Binder Design Against Ribosomal Protein uL22: A Worked Example

The target is the large ribosomal subunit protein uL22 from Planctomycetota; the sequence shown may be a single domain of it.

Target sequence: MQFVARHRRAPISARKARLVVDLIRGKHVNDALQILRSTSKRASYFVDRVLRSAMANADQSLEADMDNLKVAEAWVDEGPTQRKWKPRPRGRAVTIRSHTCHINLVLDDGQ

Starting binder sequence: SKYEDLLDKMGDRYVELVKENKPKSEDEADDLADQVFDEYSDEVEEVLEEMGYSDELKTQFIADNNELMYELWIELQ

Every structure and every binding outcome described here was computed by a model; none was measured in a laboratory.

Design 1. The first substitution was A to G at position 63, in helix 3 of the binder. Placed in the starting design, which served as the current lead, it was predicted to shift binding to the target unfavorably, and the lead stood. A63 had rested its small side chain against target P11. With glycine there, little of that contact remained. The likely reason is size: glycine has no side chain beyond a hydrogen, so it offers less nonpolar surface to a proline.

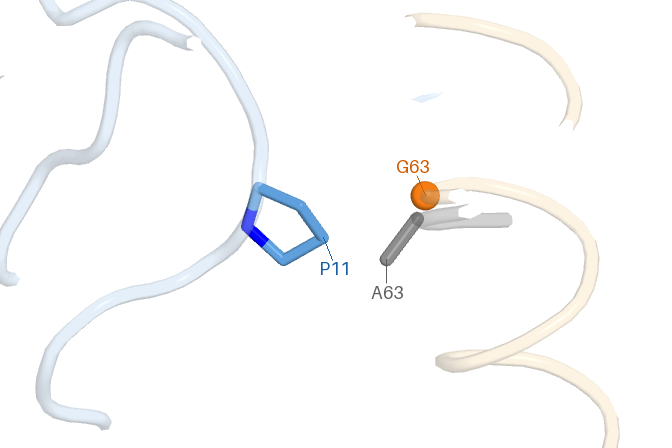
Close-up of A to G at position 63, with the old side chain in gray, the new one in orange and target residue P11 in blue. These views use one predicted model apiece and draw its polar contacts as dashes; the text counts only contacts that most of the models share.

Design 2. The next substitution was I to M at position 62, also in helix 3. Next to the current lead, this variant was predicted to bind the target far worse, and it was set aside. I62 had sat against the aromatic ring of target F46. For the methionine variant the model settled on no reliable placement, so its contacts cannot be compared. Both side chains are nonpolar, so loss of greasy character is not the explanation; a difference in shape may be, but that is only an inference.

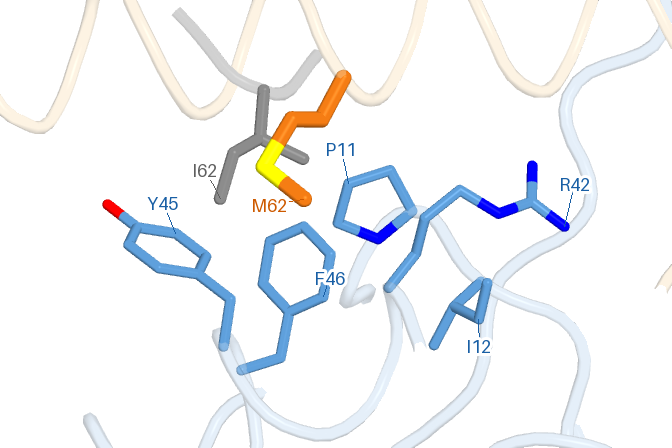
Close-up of I to M at position 62, with target residues P11, I12, R42, Y45 and F46.

Design 3. Here the substitution was S to D at position 41, near the end of helix 2. The variant was predicted to engage the target more strongly than the current lead did, and it became the new lead. S41 had made no lasting contact, whereas D41 lay against target K41. Nearby, D31 gained a salt bridge with target R15, and D38 a hydrogen bond to the backbone of target K41, while D30 lost its packing against target K16. An acid beside a lysine is plausible chemistry, but no salt bridge formed between them, so charge is only a tentative explanation.

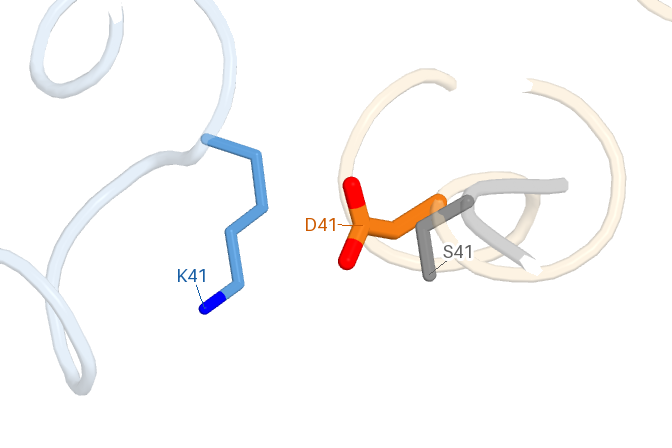
Close-up of S to D at position 41, with target residue K41.

Design 4. N to Y at position 65, in helix 3, was tried on that new lead. Set against it, the variant's predicted affinity came out ahead, and the substitution was carried forward. N65 had touched nothing on the target consistently; Y65 lay against target R42. The binder's F37 also came to rest on target K41, while Y53 gave up a hydrogen bond to target Y45. A plausible reason is that a large aromatic ring can cover an arginine side chain that asparagine was too small to reach.

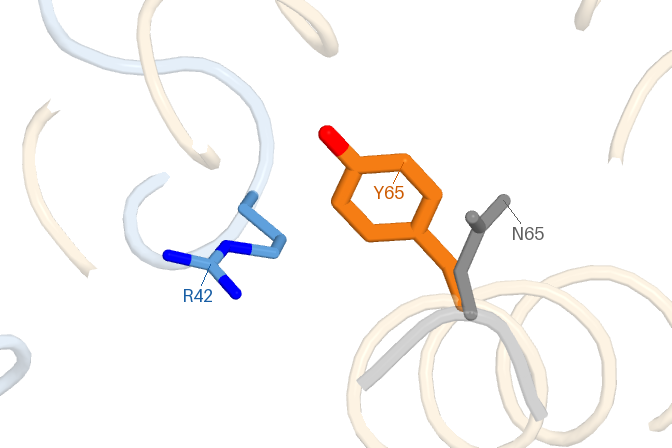
Close-up of N to Y at position 65, with target residue R42.

Design 5. The substitution was D to V at position 38, in helix 2. In the comparison with the current lead, the variant was predicted to underperform, so the lead was kept. The side chain of D38 had made a hydrogen bond to the backbone of target K41. V38 made only slight contact with target S40. Around it, D34 lost its hydrogen bond to target S40 and its contact with target K16, though it gained one with target K41. Valine cannot form a side-chain hydrogen bond, which probably accounts for at least part of the predicted loss.

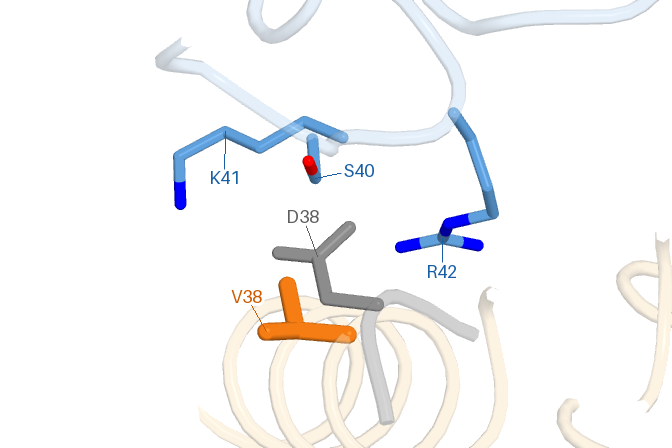
Close-up of D to V at position 38, with target residues S40, K41 and R42.

Design 6. Two substitutions were made together in helix 3: E to D at position 67 and Y to M at position 70. Placed in the current lead, the pair was predicted to shift binding to the target favorably, and both were carried forward. D67 kept the salt bridge that E67 had made with target K84 and the contact with target I96, and added a hydrogen bond to target S98. M70 stayed against target I96 but gave up Y70's contacts with target R97. Elsewhere, E71 exchanged its salt bridge with target K86 for packing against that residue, and I74 reached target I96. The shorter acid kept its charge and the methionine its nonpolar contact, which may be why the change was tolerated, but the pair does not show which substitution helped.

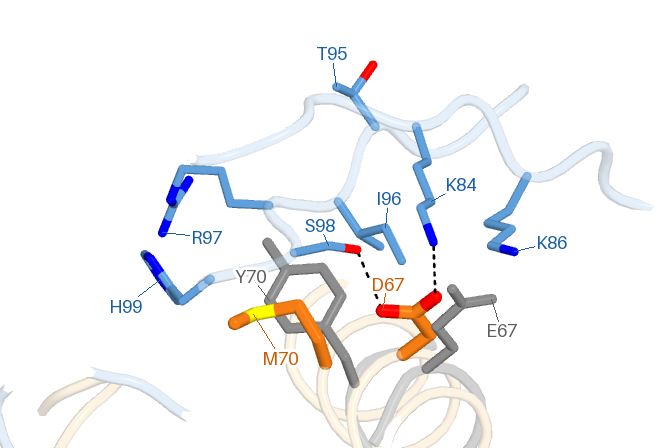
Close-up of E to D at position 67 and Y to M at position 70, with target residues K84, K86, T95, I96, R97, S98 and H99.

Design 7. This design returned position 41, in helix 2, from D to S. Next to the current lead, the variant was predicted to bind the target about equally well, and the lead was unchanged. D41 had rested against target K41, and S41 did the same. In this later background, then, the acid's charge appeared to matter little, although the change from S to D had been predicted to help earlier. The listed contacts do not explain that difference.

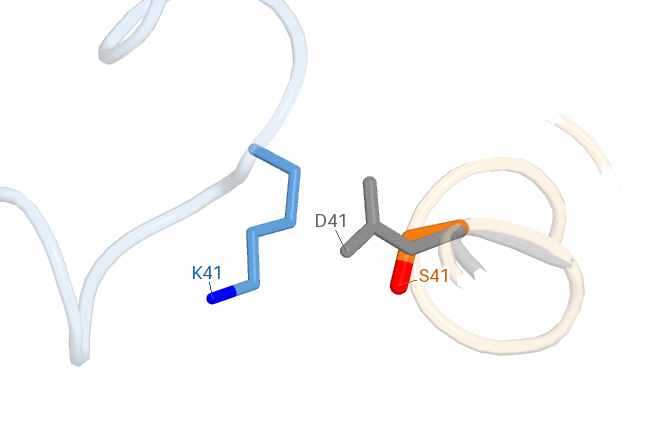
Close-up of D to S at position 41, with target residue K41.

Design 8. The same position was then changed from D to N. This variant was predicted to engage the target about as strongly as the current lead did, and it was not carried forward. N41 kept the contact with target K41 that D41 had made. Asparagine is close to aspartate in size but carries no charge, so this result again suggests that a negative charge at position 41 was not essential in this background.

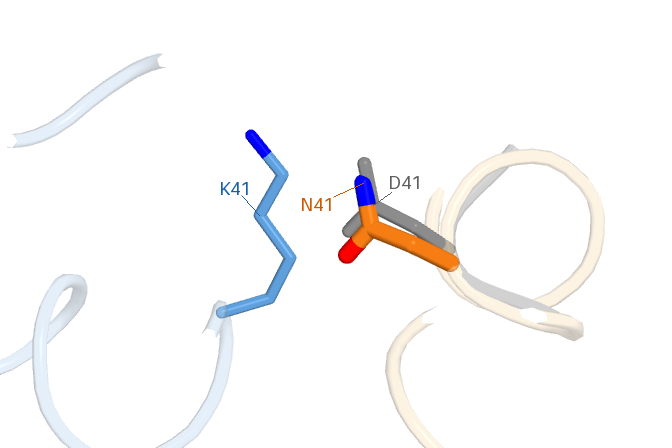
Close-up of D to N at position 41, with target residue K41.

Design 9. Two helix 3 substitutions were combined: K to L at position 58 and E to R at position 75. The pair's predicted affinity came out far behind that of the current lead, which stood. K58 had lain against target Y45, and E75 had formed a salt bridge with target R88. The model gave no trustworthy placement for the variant, so the new contacts are unknown. Placing an arginine where an acid had faced target R88 should cause charge repulsion, a reasonable suspect, but the two changes were never separated.

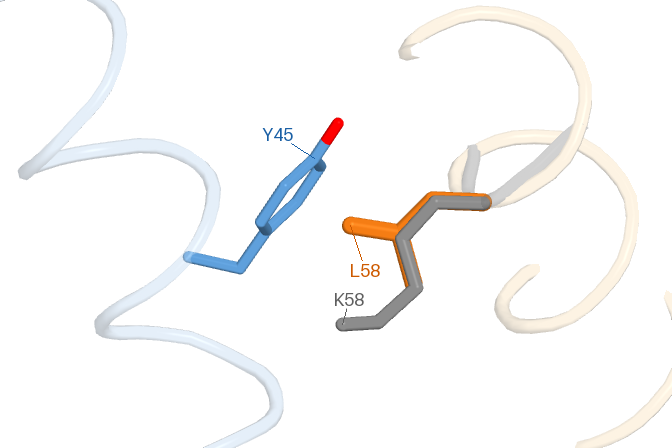
Close-up of K to L at position 58, with the variant laid onto the earlier design's pose and target residue Y45 shown.

Design 10. Two acids were changed to their neutral amides: D to N at position 31, in helix 2, and D to N at position 67, in helix 3. In the comparison with the current lead, the pair was predicted to fall far short, and it was dropped. D31 had made salt bridges with target R15 and K16; N31 kept only a hydrogen bond to K16. D67 lost its salt bridge with target K84 and its contact with target I96, but kept the hydrogen bond to target S98. E26 also lost its contacts with target R97 and H99, while E71 gained a salt bridge with target K86. Loss of negative charge opposite a basic surface is the likely cause, though the share of each position is unknown.

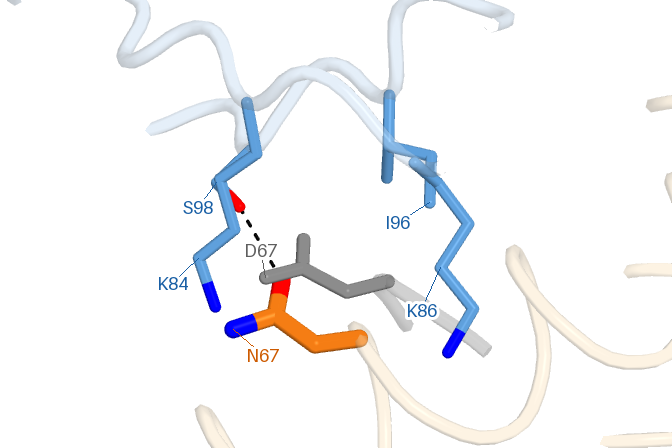
Close-up of D to N at position 67, with target residues K84, K86, I96 and S98.

Design 11. F to W at position 37, in helix 2, was joined with D to H at position 55, in helix 3. Placed in the current lead, the pair was predicted to leave binding to the target about where it was, and the lead remained. W37 lay against target K41 and R42, just as F37 had. H55 kept a hydrogen bond to target Y45 and the packing on target R49, and replaced the salt bridge with R49 by a hydrogen bond. The retained aromatic and polar contacts may explain the near-even result.

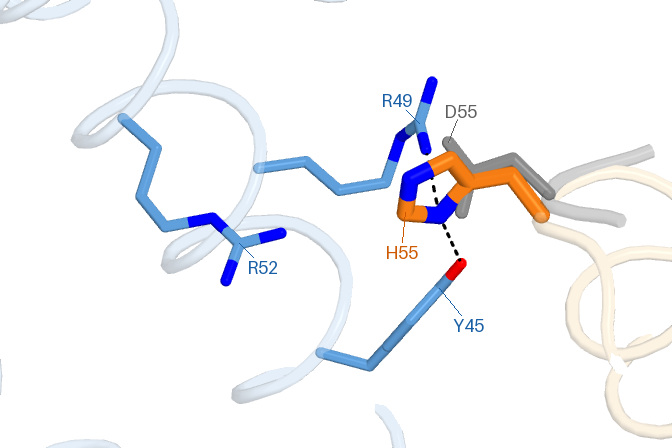
Close-up of D to H at position 55, with target residues Y45, R49 and R52.

Design 12. F to W at position 37 was next tested alone. Next to the current lead, this variant too was predicted to bind about equally well, and no change was kept. W37 again covered target K41 and R42. D30 lost its salt bridge with target K16, while D34 gained contacts with target K41 and the backbone of R42. One aromatic ring seems able to stand in for another here. Since the pair had also come out about even, D to H at position 55 apparently cost little alongside W37.

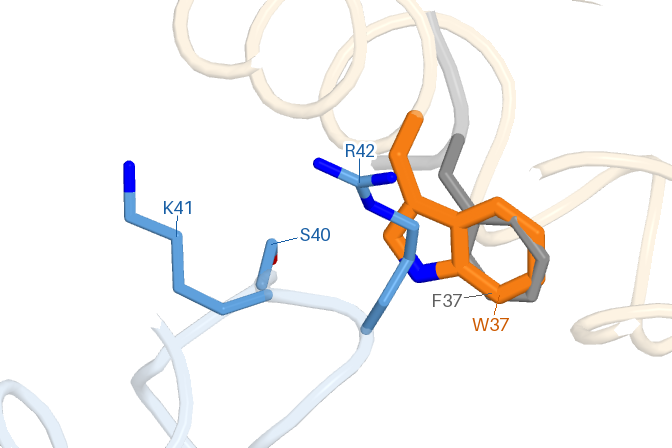
Close-up of F to W at position 37, with target residues S40, K41 and R42.

Design 13. The substitution was E to K at position 71, in helix 3. The variant was predicted to engage the target far less strongly than the current lead did, and it was rejected. E71 had lain against target K86 and formed a salt bridge with target R88. No dependable placement emerged for K71, so its own contacts cannot be described. The probable reason is charge reversal: a lysine would face basic residues where an acid had been attracted to them.

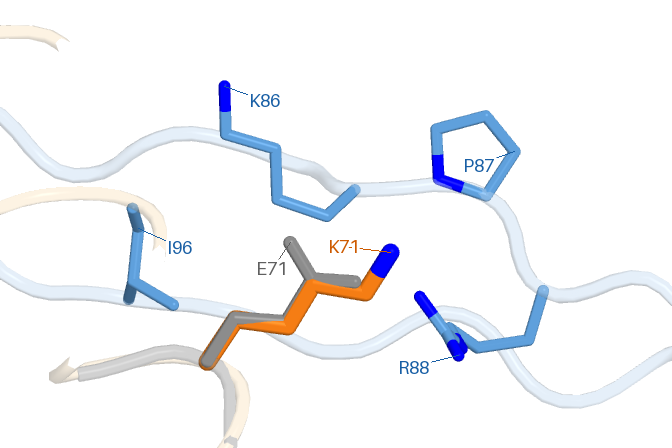
Close-up of E to K at position 71, with the variant laid onto the earlier design's pose and target residues K86, P87, R88 and I96 shown.

Design 14. F to Y at position 37, in helix 2, was paired with Y to A at position 53, in a loop. The pair's predicted affinity came out about even with that of the current lead, which was retained. Y37 kept F37's contacts with target K41 and R42. Y53 had made only marginal contact with target Y45, and A53 made none that lasted. Position 37 kept its aromatic ring, and position 53 had little to lose, which fits the result.

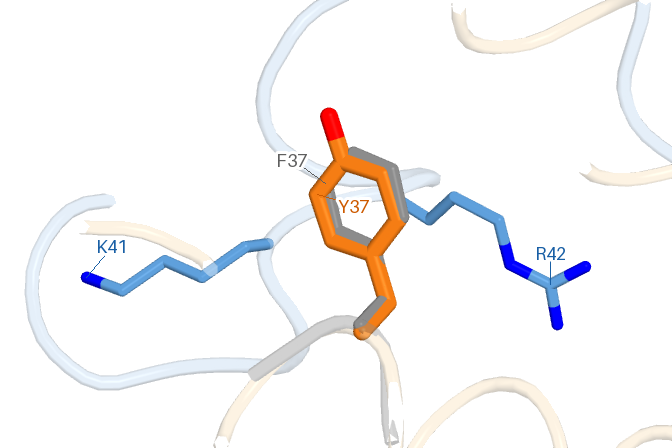
Close-up of F to Y at position 37, with target residues K41 and R42.

Design 15. D to E at position 27, in helix 2, was combined with I to M at position 62, in helix 3. In the comparison with the current lead, the pair was predicted to do far worse, and it was discarded. E27 still lay against target R15 but lost the salt bridge that D27 had made with it. M62 touched the same target residues as I62 had: R42, Y45 and F46. D31 also lost its salt bridge with target R15, and E26 its hydrogen bond to target H99. The weakened charge pairing may have contributed, but the pair cannot divide the blame; M62 alone had also been predicted to be far worse in the starting design.

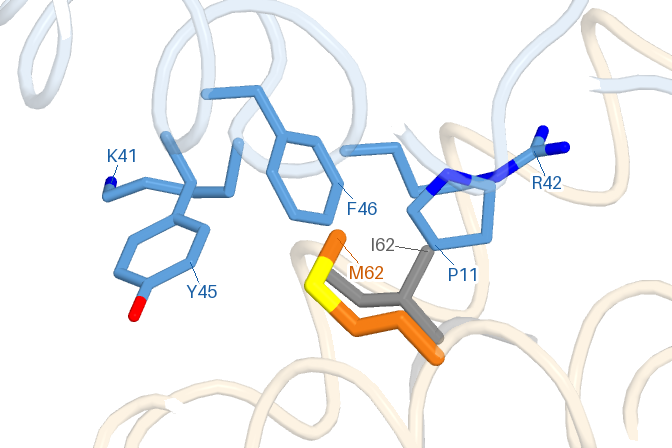
Close-up of I to M at position 62, with target residues P11, K41, R42, Y45 and F46.

Design 16. The substitution was D to E at position 55, in helix 3. Placed in the current lead, it was predicted to leave binding to the target roughly unchanged, and it was not adopted. E55 kept both the packing and the salt bridge that D55 had made with target R49. The hydrogen bond to target Y45 now came from the binder's backbone instead of the side chain. Preserving the negative charge probably kept the two variants close.

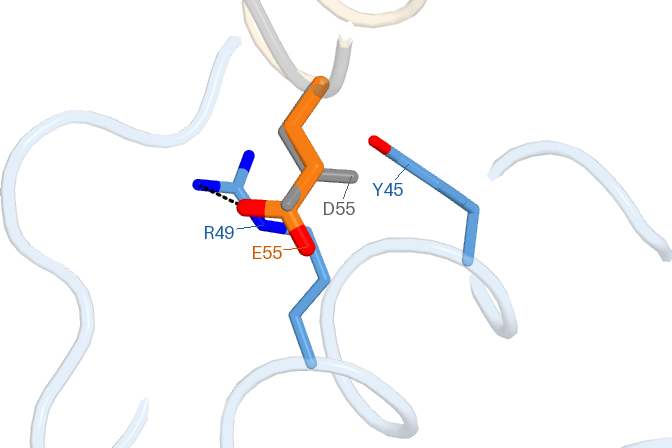
Close-up of D to E at position 55, with target residues Y45 and R49.

Design 17. Position 63, in helix 3, was changed from A to D. Next to the current lead, the variant was predicted to bind the target about equally well, so the lead stood. D63 kept A63's contact with target P11 and added a salt bridge with target K84, while D67 gained one with target K86. These extra charge contacts brought no clear predicted gain, and the contacts do not say why. Keeping some side chain against P11 may be what matters most at this position.

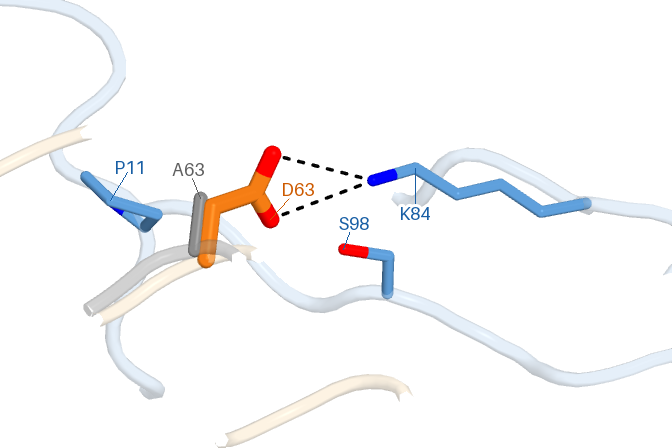
Close-up of A to D at position 63, with target residues P11, K84 and S98.

Design 18. The substitution was I to W at position 62, in helix 3. The variant was predicted to engage the target far less strongly than the current lead did, and it was not kept. W62 still lay against target R42, Y45 and F46, and even added a hydrogen bond to the backbone of R42. Its neighbors fared less well: A63 lost its contact with target P11, E26 its hydrogen bond to target H99, and D34 its hydrogen bond to target S40. Tryptophan is much larger than isoleucine, and its bulk may have disturbed the surrounding fit.

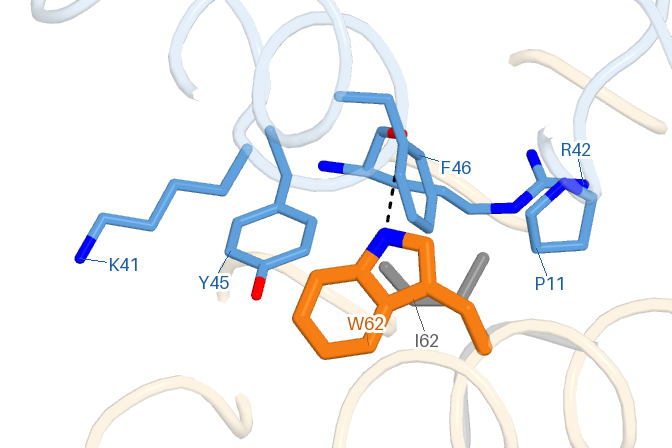
Close-up of I to W at position 62, with target residues P11, K41, R42, Y45 and F46.

The best design overall was therefore the one reached at Design 6, carrying D41, Y65, D67 and M70. It was predicted to bind far better than the starting design.

Final binder sequence: SKYEDLLDKMGDRYVELVKENKPKSEDEADDLADQVFDEYDDEVEEVLEEMGYSDELKTQFIADYNDLMMELWIELQ

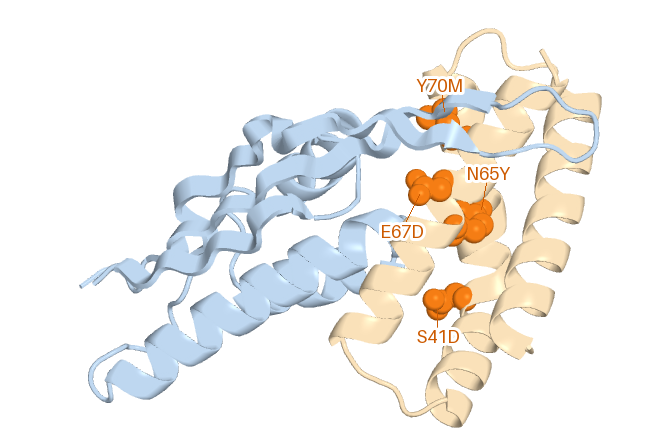
The whole final complex, with the target in pale blue, the binder in pale orange and the side chains that differ from the start shown as orange spheres.

What this target wants from a binder, as far as the predictions go, is negative charge on both sides of a well-fitted nonpolar patch. On helix 2, E26, D27, D30, D31 and D34 faced target R15, K16, R42 and R97; on helix 3, D67, E71 and E75 faced K84 and R88. The predictions favor keeping acids at these positions. The clearest single test was lysine at position 71, predicted to be far worse. The evidence for positions 27, 31, 67 and 75 came from paired changes, and E26, D30 and D34 were never varied, so their importance is inferred from contacts alone.

Between the acids, position 62 favored isoleucine: methionine and tryptophan were both predicted to be far worse, so nonpolar character alone was not enough. Position 63 needed a small side chain against target P11; alanine and aspartate were about even, while glycine was worse. Position 38 favored an aspartate that could hydrogen-bond over a valine that could not. An aromatic ring suited position 37, where F, W and Y looked interchangeable, although Y was tested only in a pair. Tyrosine at position 65 was favored for its cover of target R42.

Other positions were more forgiving. Position 55 accepted D or E, and H alongside W37. Position 41 accepted D, N or S in the later background. The predictions advise against adding positive charge opposite the target's basic strands, stripping acids from helix 2 or helix 3, and enlarging or reshaping the side chain at position 62.